# Substitutions in a minibinder against a Rhizobium NUDIX domain-containing protein

The target is a NUDIX domain-containing protein from Rhizobium.

Target sequence: MTPISVKAIGLVWHQGRLLAAEVPDGQGRVAGVRPLGGSIEFGELSEVALKREFMEELGVEIEIVGGPQVFENLYTFGGVPGHEVIFVFEVKFPLEQSMTGDHIVFHESDGTRNVARWYHPDELDRDGYPELYPKGLKSALAKLKLADPN

Starting binder: QDAAGLSAEGRLRLLEALLRELHELQEAVKRQFPTPETLARAEQLRRAKAGVRAMYRFILRGEPAGDVLSEAKMEELGFTERQKAIVRRAARPA

Co-folded model of the target and the binder:
């Protein structure tokens, strides 16, 4: 039985670009991109889980500055249906930890090596560009981006 | 054999495989009925994964990783002898 999973993800902005990592489709292709974060574990509140995940993935102590907004994500991975409830937060990196490179290499919780990159919203959910997950997030970015336009 | 360490990429591959193993164990425990014992085991595995992920970050940055998961810490976190051997190999610089 595949349970409903609960995730927390953080929106990190730098110079008008959103930090996100590739999401595989289960068939050797890239389905799209999603902001960083991970599973909320038993006994954890969503803000605690988000801070823990950023520390474990990037070694960074984040500041939560907005949210949560809650999204539901129904998907299929390798022919198996999935169901997620996702808490989306606005976060900031510490000033001394600002990323200046074009990508960040990190490790998913399951041991998968991944790369986070900075995406302009115009590079998302359009022909020739990756889909942003969860679905509906790009529409919500317009509201959230007003807080950090640059 | 032990005198000739792995490359940085080789060390990273060992940690990726170990992390995948720990993740699968954690997921299996999380599917069990929640008891104090299964919840404690799931948390132990989460902490083990966190230590391995920290070693990964130190190695990526070219920094010493040998103190992240001490022998005492690995015993506390329930690493098997085979898993401990993997950590020790990954901790050795080339």

All structures and binding effects described here are computed, and however plausible, none has been measured.

## Step 1: Glu9Lys and Glu16Arg

In the binder's first helix, Glu9 forms a salt bridge with target Arg113, and Glu16 packs against target His107. The calculation disfavors making both basic. Arg16 still meets His107, but Lys9 has no steady partner, and binder Tyr56 loses its hydrogen bond to Arg113. Positive charges probably suit this arginine's surroundings poorly.

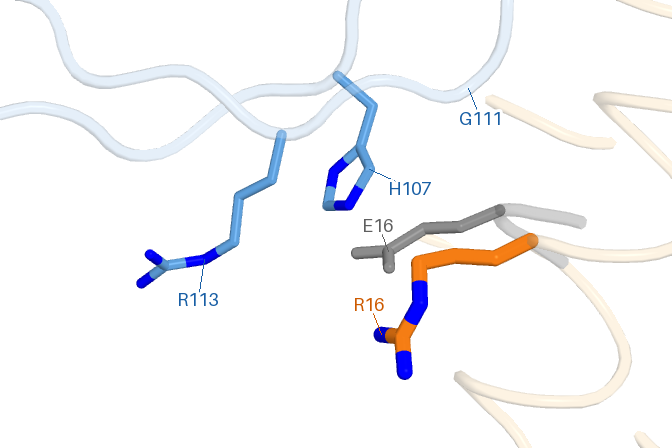
Glu16Arg near target His107 and Arg113, with the old side chain gray, the new one orange and target residues blue. In every panel, a dashed line is a polar contact in that particular model; the discussion ignores those that don't recur across predictions.

## Step 2: Leu19Thr and Arg46Gln

Binder Leu19 rests on target His107 and Gly111. In the second helix, Arg46 lies against the like-charged target Arg52 and pairs with target Glu56. By the model, the variant is far less likely to bind, and it cannot be placed reliably. Lost nonpolar bulk, a lost salt bridge or both could be responsible.

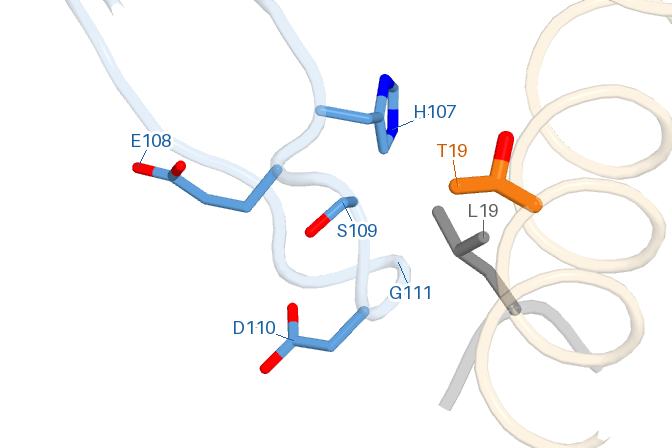
Leu19Thr beside target residues His107 to Gly111.

## Step 3: Leu19Gln and Lys49Phe

Binder Leu19, which covers target His107 and Gly111, changes along with Lys49, a hydrogen-bond partner of target Ser109. The pair is predicted to destabilize the complex greatly. No dependable binding geometry emerges. Glutamine may be too polar for leucine's place, and phenylalanine cannot supply lysine's hydrogen bond.

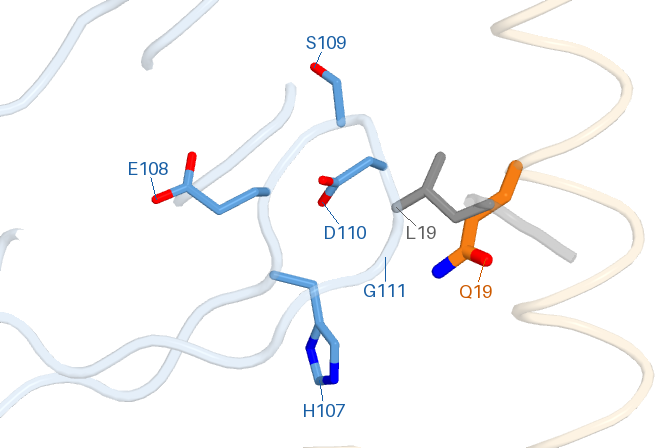
Leu19Gln beside target His107, Ser109 and Gly111.

## Step 4: His23Ser and Arg57Leu

Binder His23 leans on target Asp110. Binder Arg57 hydrogen-bonds to the backbone of target Met55 and Glu56 and lies over Leu58 and Gly59. This variant is disfavored by the calculation, and its placement is uncertain. Leucine's side chain cannot bond to carbonyls at the end of the target helix, and serine may fall short of Asp110.

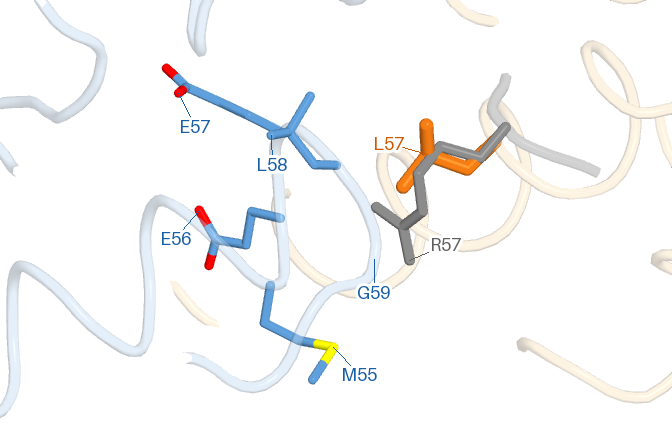
Arg57Leu beside target residues Met55 to Gly59.

## Step 5: Arg53Gln and Tyr56Lys

Binder Arg53 forms salt bridges with target Glu53, Glu56 and Glu57 and a hydrogen bond to the backbone of target His107. Binder Tyr56 packs on His107 and bonds to target Arg113. Predicted binding is essentially unchanged, so the starting design stays. Gln53 keeps the backbone bond, while Lys56 packs on and hydrogen-bonds to His107. The salt bridges appear dispensable in this combination.

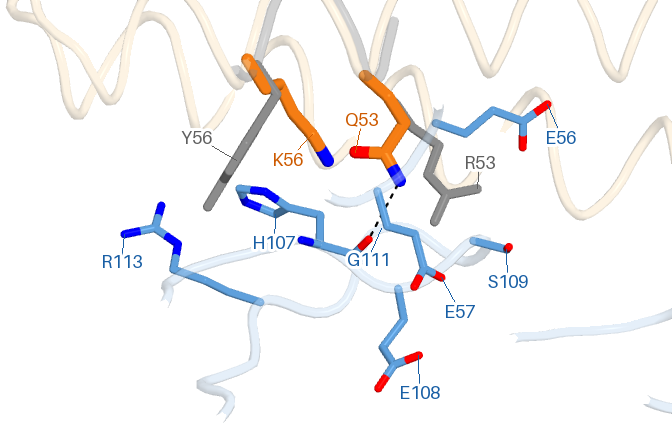
Arg53Gln and Tyr56Lys near target Glu56, Glu57, His107 and Arg113.

## Step 6: Arg53Glu and Tyr56Phe

Here binder Arg53, paired with the target's glutamates, turns acidic, and Tyr56 loses the hydroxyl that reaches target Arg113. The calculation strongly disfavors the result and gives no trustworthy arrangement. Repulsion from the acidic patch is a likely cause, though the phenylalanine's share is unknown.

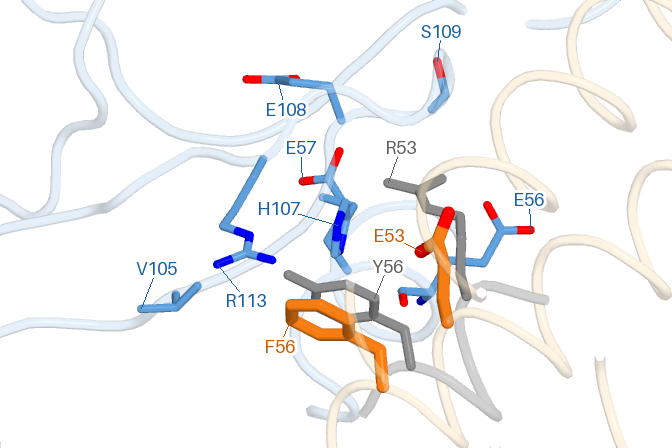
Arg53Glu and Tyr56Phe near target Glu56, Glu57 and His107.

## Step 7: Arg46Leu

Binder Arg46 sits against target Arg52 while bridging to target Glu56. Replacing it with leucine makes binding much less likely, by the model, and leaves the binder without a clear position. This single substitution suggests that arginine's salt bridge and packing outweigh any repulsion from Arg52.

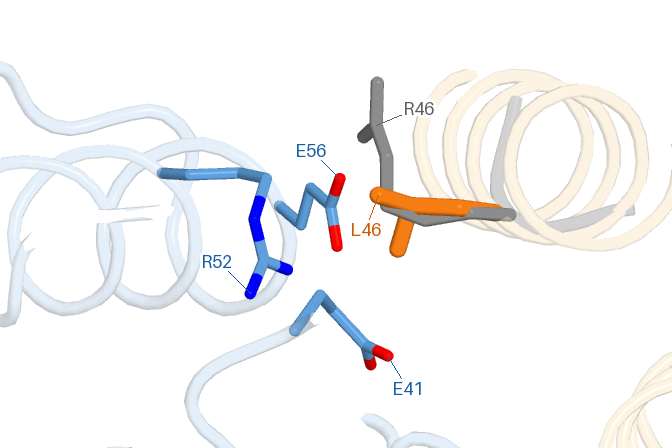
Arg46Leu, laid onto the earlier design's pose, near target Glu41, Arg52 and Glu56.

## Step 8: Leu12Ile

Binder Leu12, in the first helix, has no steady contact with the target. Isoleucine is predicted to stabilize the complex, and this becomes the best design so far. Ile12 only grazes target His107 and Arg113, while the hydrogen bonds from binder Lys49 to target Ser109 and from binder Tyr56 to Arg113 drop out. These contacts do not explain the gain.

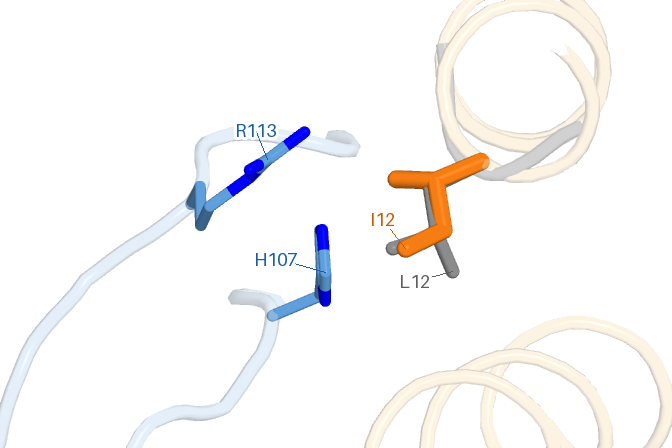
Leu12Ile near target His107 and Arg113.

## Step 9: Arg13Gln

Binder Arg13 also lacks a steady target partner. The calculation is indifferent to glutamine here, so the substitution is not kept. Gln13 just brushes target Arg113, which suggests a peripheral position.

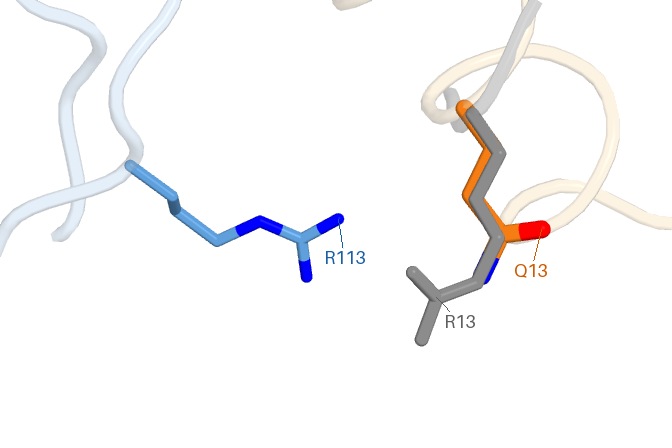
Arg13Gln near target Arg113.

## Step 10: Glu16Trp and His23Phe

In the best design so far, binder Glu16 hydrogen-bonds to target His107 and forms a salt bridge with target Arg113, while binder His23 meets target Asp110. Large nonpolar rings at both positions are heavily disfavored by the calculation. No convincing complex forms in the model. Tryptophan forfeits the charge pairing, and phenylalanine may be a poor neighbor for aspartate.

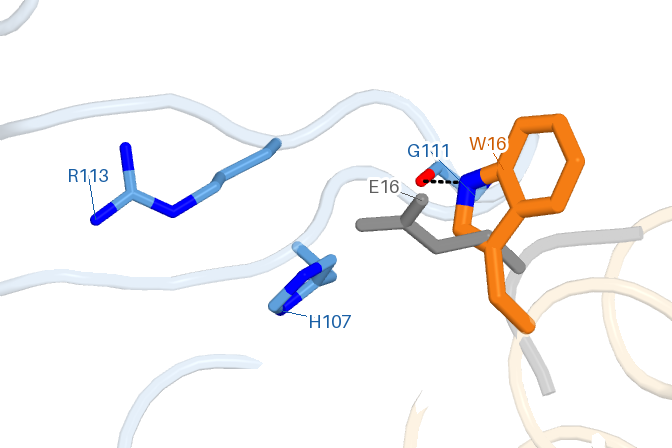
Glu16Trp near target His107, Gly111 and Arg113.

## Step 11: Glu16Asp and Arg46Lys

Both substitutions preserve charge, at binder Glu16, which reaches target His107 and Arg113, and at binder Arg46, which meets target Arg52 and Glu56. The model rates this variant far less likely to bind and cannot settle its position. Charge alone seems insufficient at one or both sites: aspartate has less reach, and lysine lacks arginine's flat guanidinium group.

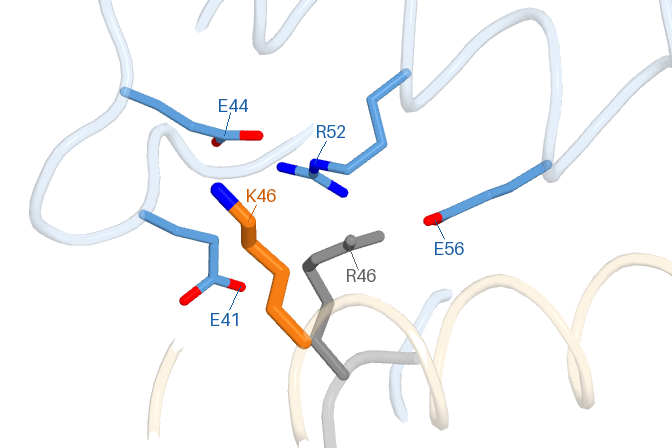
Arg46Lys near target Glu41, Glu44, Arg52 and Glu56.

## Step 12: Glu16Asp and Arg53Phe

Binder Glu16, the partner of target His107 and Arg113, is shortened, and Arg53 at the target's glutamates becomes aromatic. A large destabilization is predicted, with no reliable placement. Phenylalanine cannot make the side-chain hydrogen bond to the His107 backbone, but Asp16 could equally be responsible.

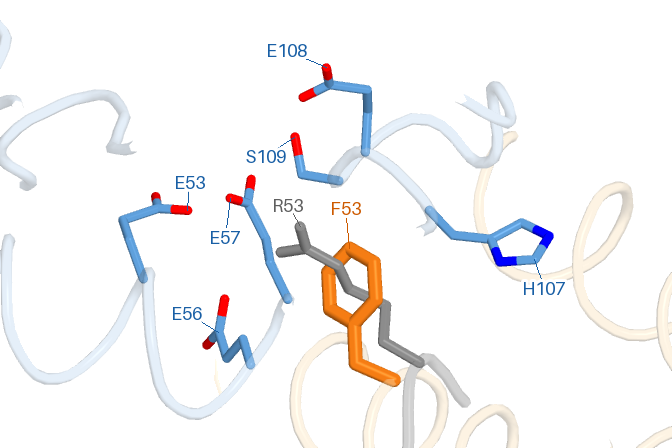
Arg53Phe near target Glu53, Glu56, Glu57 and His107.

## Step 13: Arg53Gln and Tyr56Leu

Binder Arg53 engages the target's glutamates and His107 backbone, and binder Tyr56 now only packs on His107. The calculation strongly favors this pair, which joins Ile12 in the best design so far. Gln53 retains the backbone bond and packs on target Glu56 and Ser109, while Leu56 lies against His107. Since Gln53 with Lys56 made no difference, a compact nonpolar residue at 56 may be the advantage. That earlier variant lacked Ile12, however, so leucine's effect is not isolated.

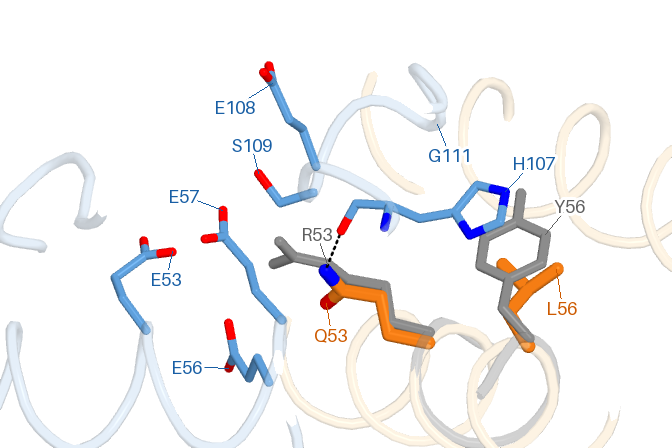
Arg53Gln and Tyr56Leu near target Glu56, His107 and Ser109.

## Step 14: Leu19Glu and Ala50Ser

Binder Leu19 now covers target Ser109 and Gly111, and binder Ala50 sits against target Glu56. With both made polar, binding is far less likely, by the model, and the geometry is unresolved. Glu19 would bring negative charge close to target Glu108 and Asp110, which may be costly, although Ser50 could also contribute.

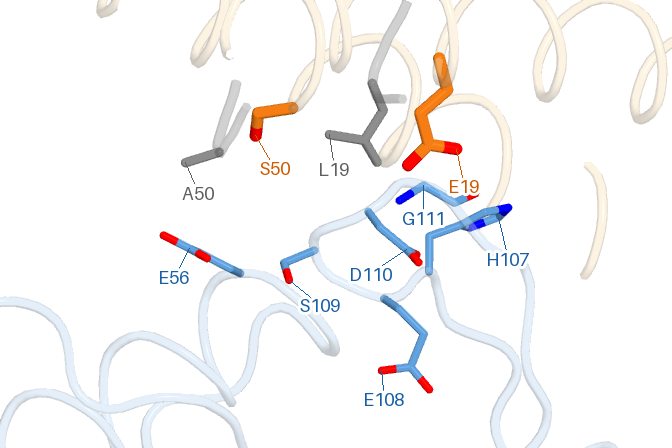
Leu19Glu and Ala50Ser near target Glu56, Ser109, Asp110 and Gly111.

## Step 15: Leu60Val

Binder Leu60 packs against target Val105 and His107. Valine leaves the predicted stability about the same and is not carried forward. It reaches only Val105, so the extra contact with His107 appears to matter little.

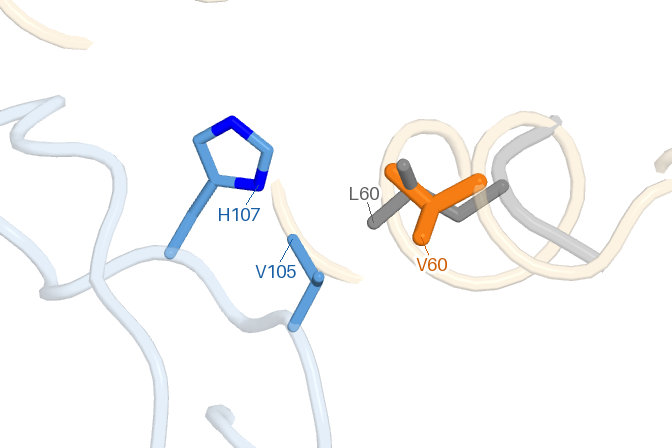
Leu60Val beside target Val105 and His107.

## Step 16: Leu19Val and Leu56Tyr

Binder Leu19, on target Ser109 and Gly111, shrinks, and Leu56, on target His107, reverts to tyrosine. This combination is predicted to destabilize the complex markedly. Val19 touches only Gly111. Tyr56 still meets His107, but binder Gln53 loses its bond to that residue's backbone, and both Gln53 and binder Lys49 stop packing on Ser109. Lys49 gains a bond to the Ser109 backbone, apparently too little to compensate. Either substitution could have loosened the fit.

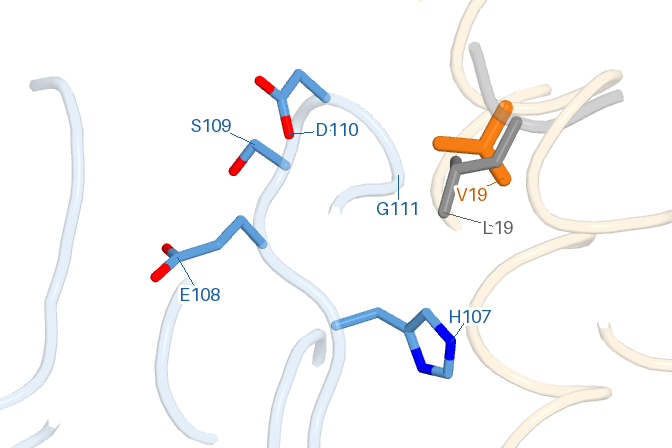
Leu19Val beside target residues His107 to Gly111.

## Step 17: Ile12Met and Gln53His

Binder Ile12 grazes target His107 and Arg113, while binder Gln53 bonds to the His107 backbone and packs on target Glu56 and Ser109. The calculation shows no real preference, so neither substitution is kept. Met12 stays marginal, and His53 hydrogen-bonds to the backbones of both Glu56 and His107. Lost packing by binder Leu19 on Ser109 and binder Ala50 on Glu56 may offset the added bonding.

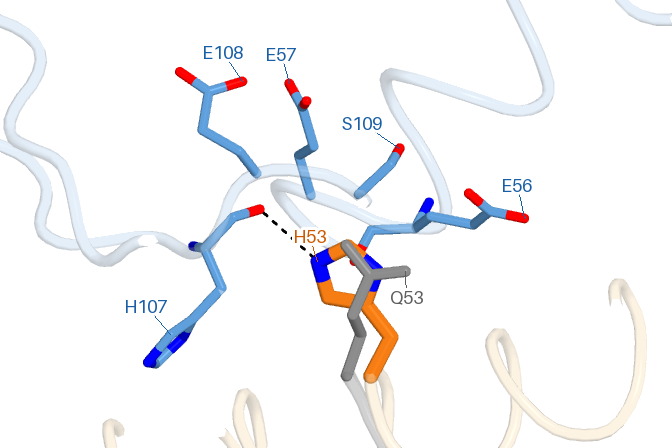
Gln53His near target Glu56, Glu57, His107 and Ser109.

## Step 18: Glu16Leu and Arg57Trp

Binder Glu16 holds target His107 and Arg113, and binder Arg57 bonds to the backbone of target Met55 and Glu56. The variant is much less likely to bind, by the model, and has no well-defined position. Losing polar anchors on both binder helices probably costs more than added hydrophobic surface returns.

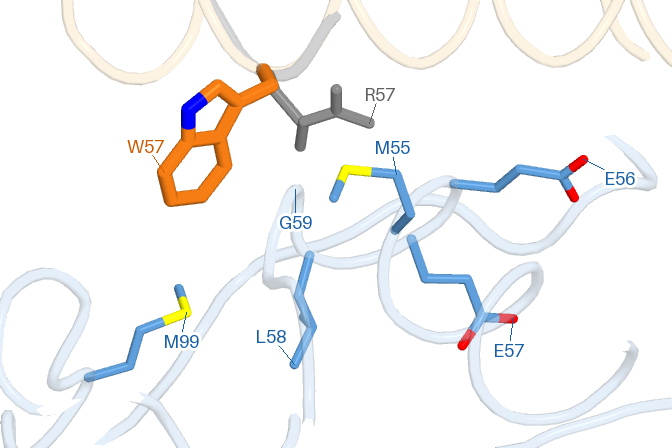
Arg57Trp, laid onto the earlier design's pose, near target residues Met55 to Gly59.

## The final design

The best design overall comes from step 13 and carries Leu12Ile, Arg53Gln and Tyr56Leu. The calculation favors it strongly over the start and models its interface with confidence.

Final binder: QDAAGLSAEGRIRLLEALLRELHELQEAVKRQFPTPETLARAEQLRRAKAGVQAMLRFILRGEPAGDVLSEAKMEELGFTERQKAIVRRAARPA

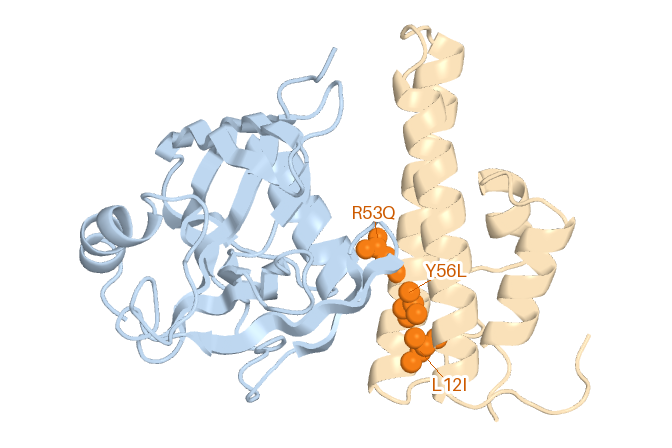
The final complex, with the target pale blue, the binder pale orange and side chains that differ from the start as orange spheres.

## What this target wants

The predictions favor a binder that grips both the target's His107 to Arg113 segment and its helix around Glu56. On the binder's first helix, they favor glutamates at 9 and 16 facing target Arg113, and leucine at 19 over target Ser109 and Gly111. Isoleucine is preferred to leucine at 12, for unclear reasons.

On the second helix, they favor arginine at 46 for target Glu56, and arginine at 57 for the backbone of target Met55 and Glu56. Binder position 53 suits a hydrogen-bond donor to the target His107 backbone and need not be charged. Glutamine there with leucine at 56 gives the largest predicted gain. Position 60 accepts leucine or valine against target Val105.

The calculations argue against basic residues at 9 and 16, smaller or polar residues at 19, acidic or nonpolar aromatic residues at 53, and hydrophobic replacements at 16, 46 or 57. Of these warnings, only the one at 46 rests on a single substitution. The others come from pairs and are less certain.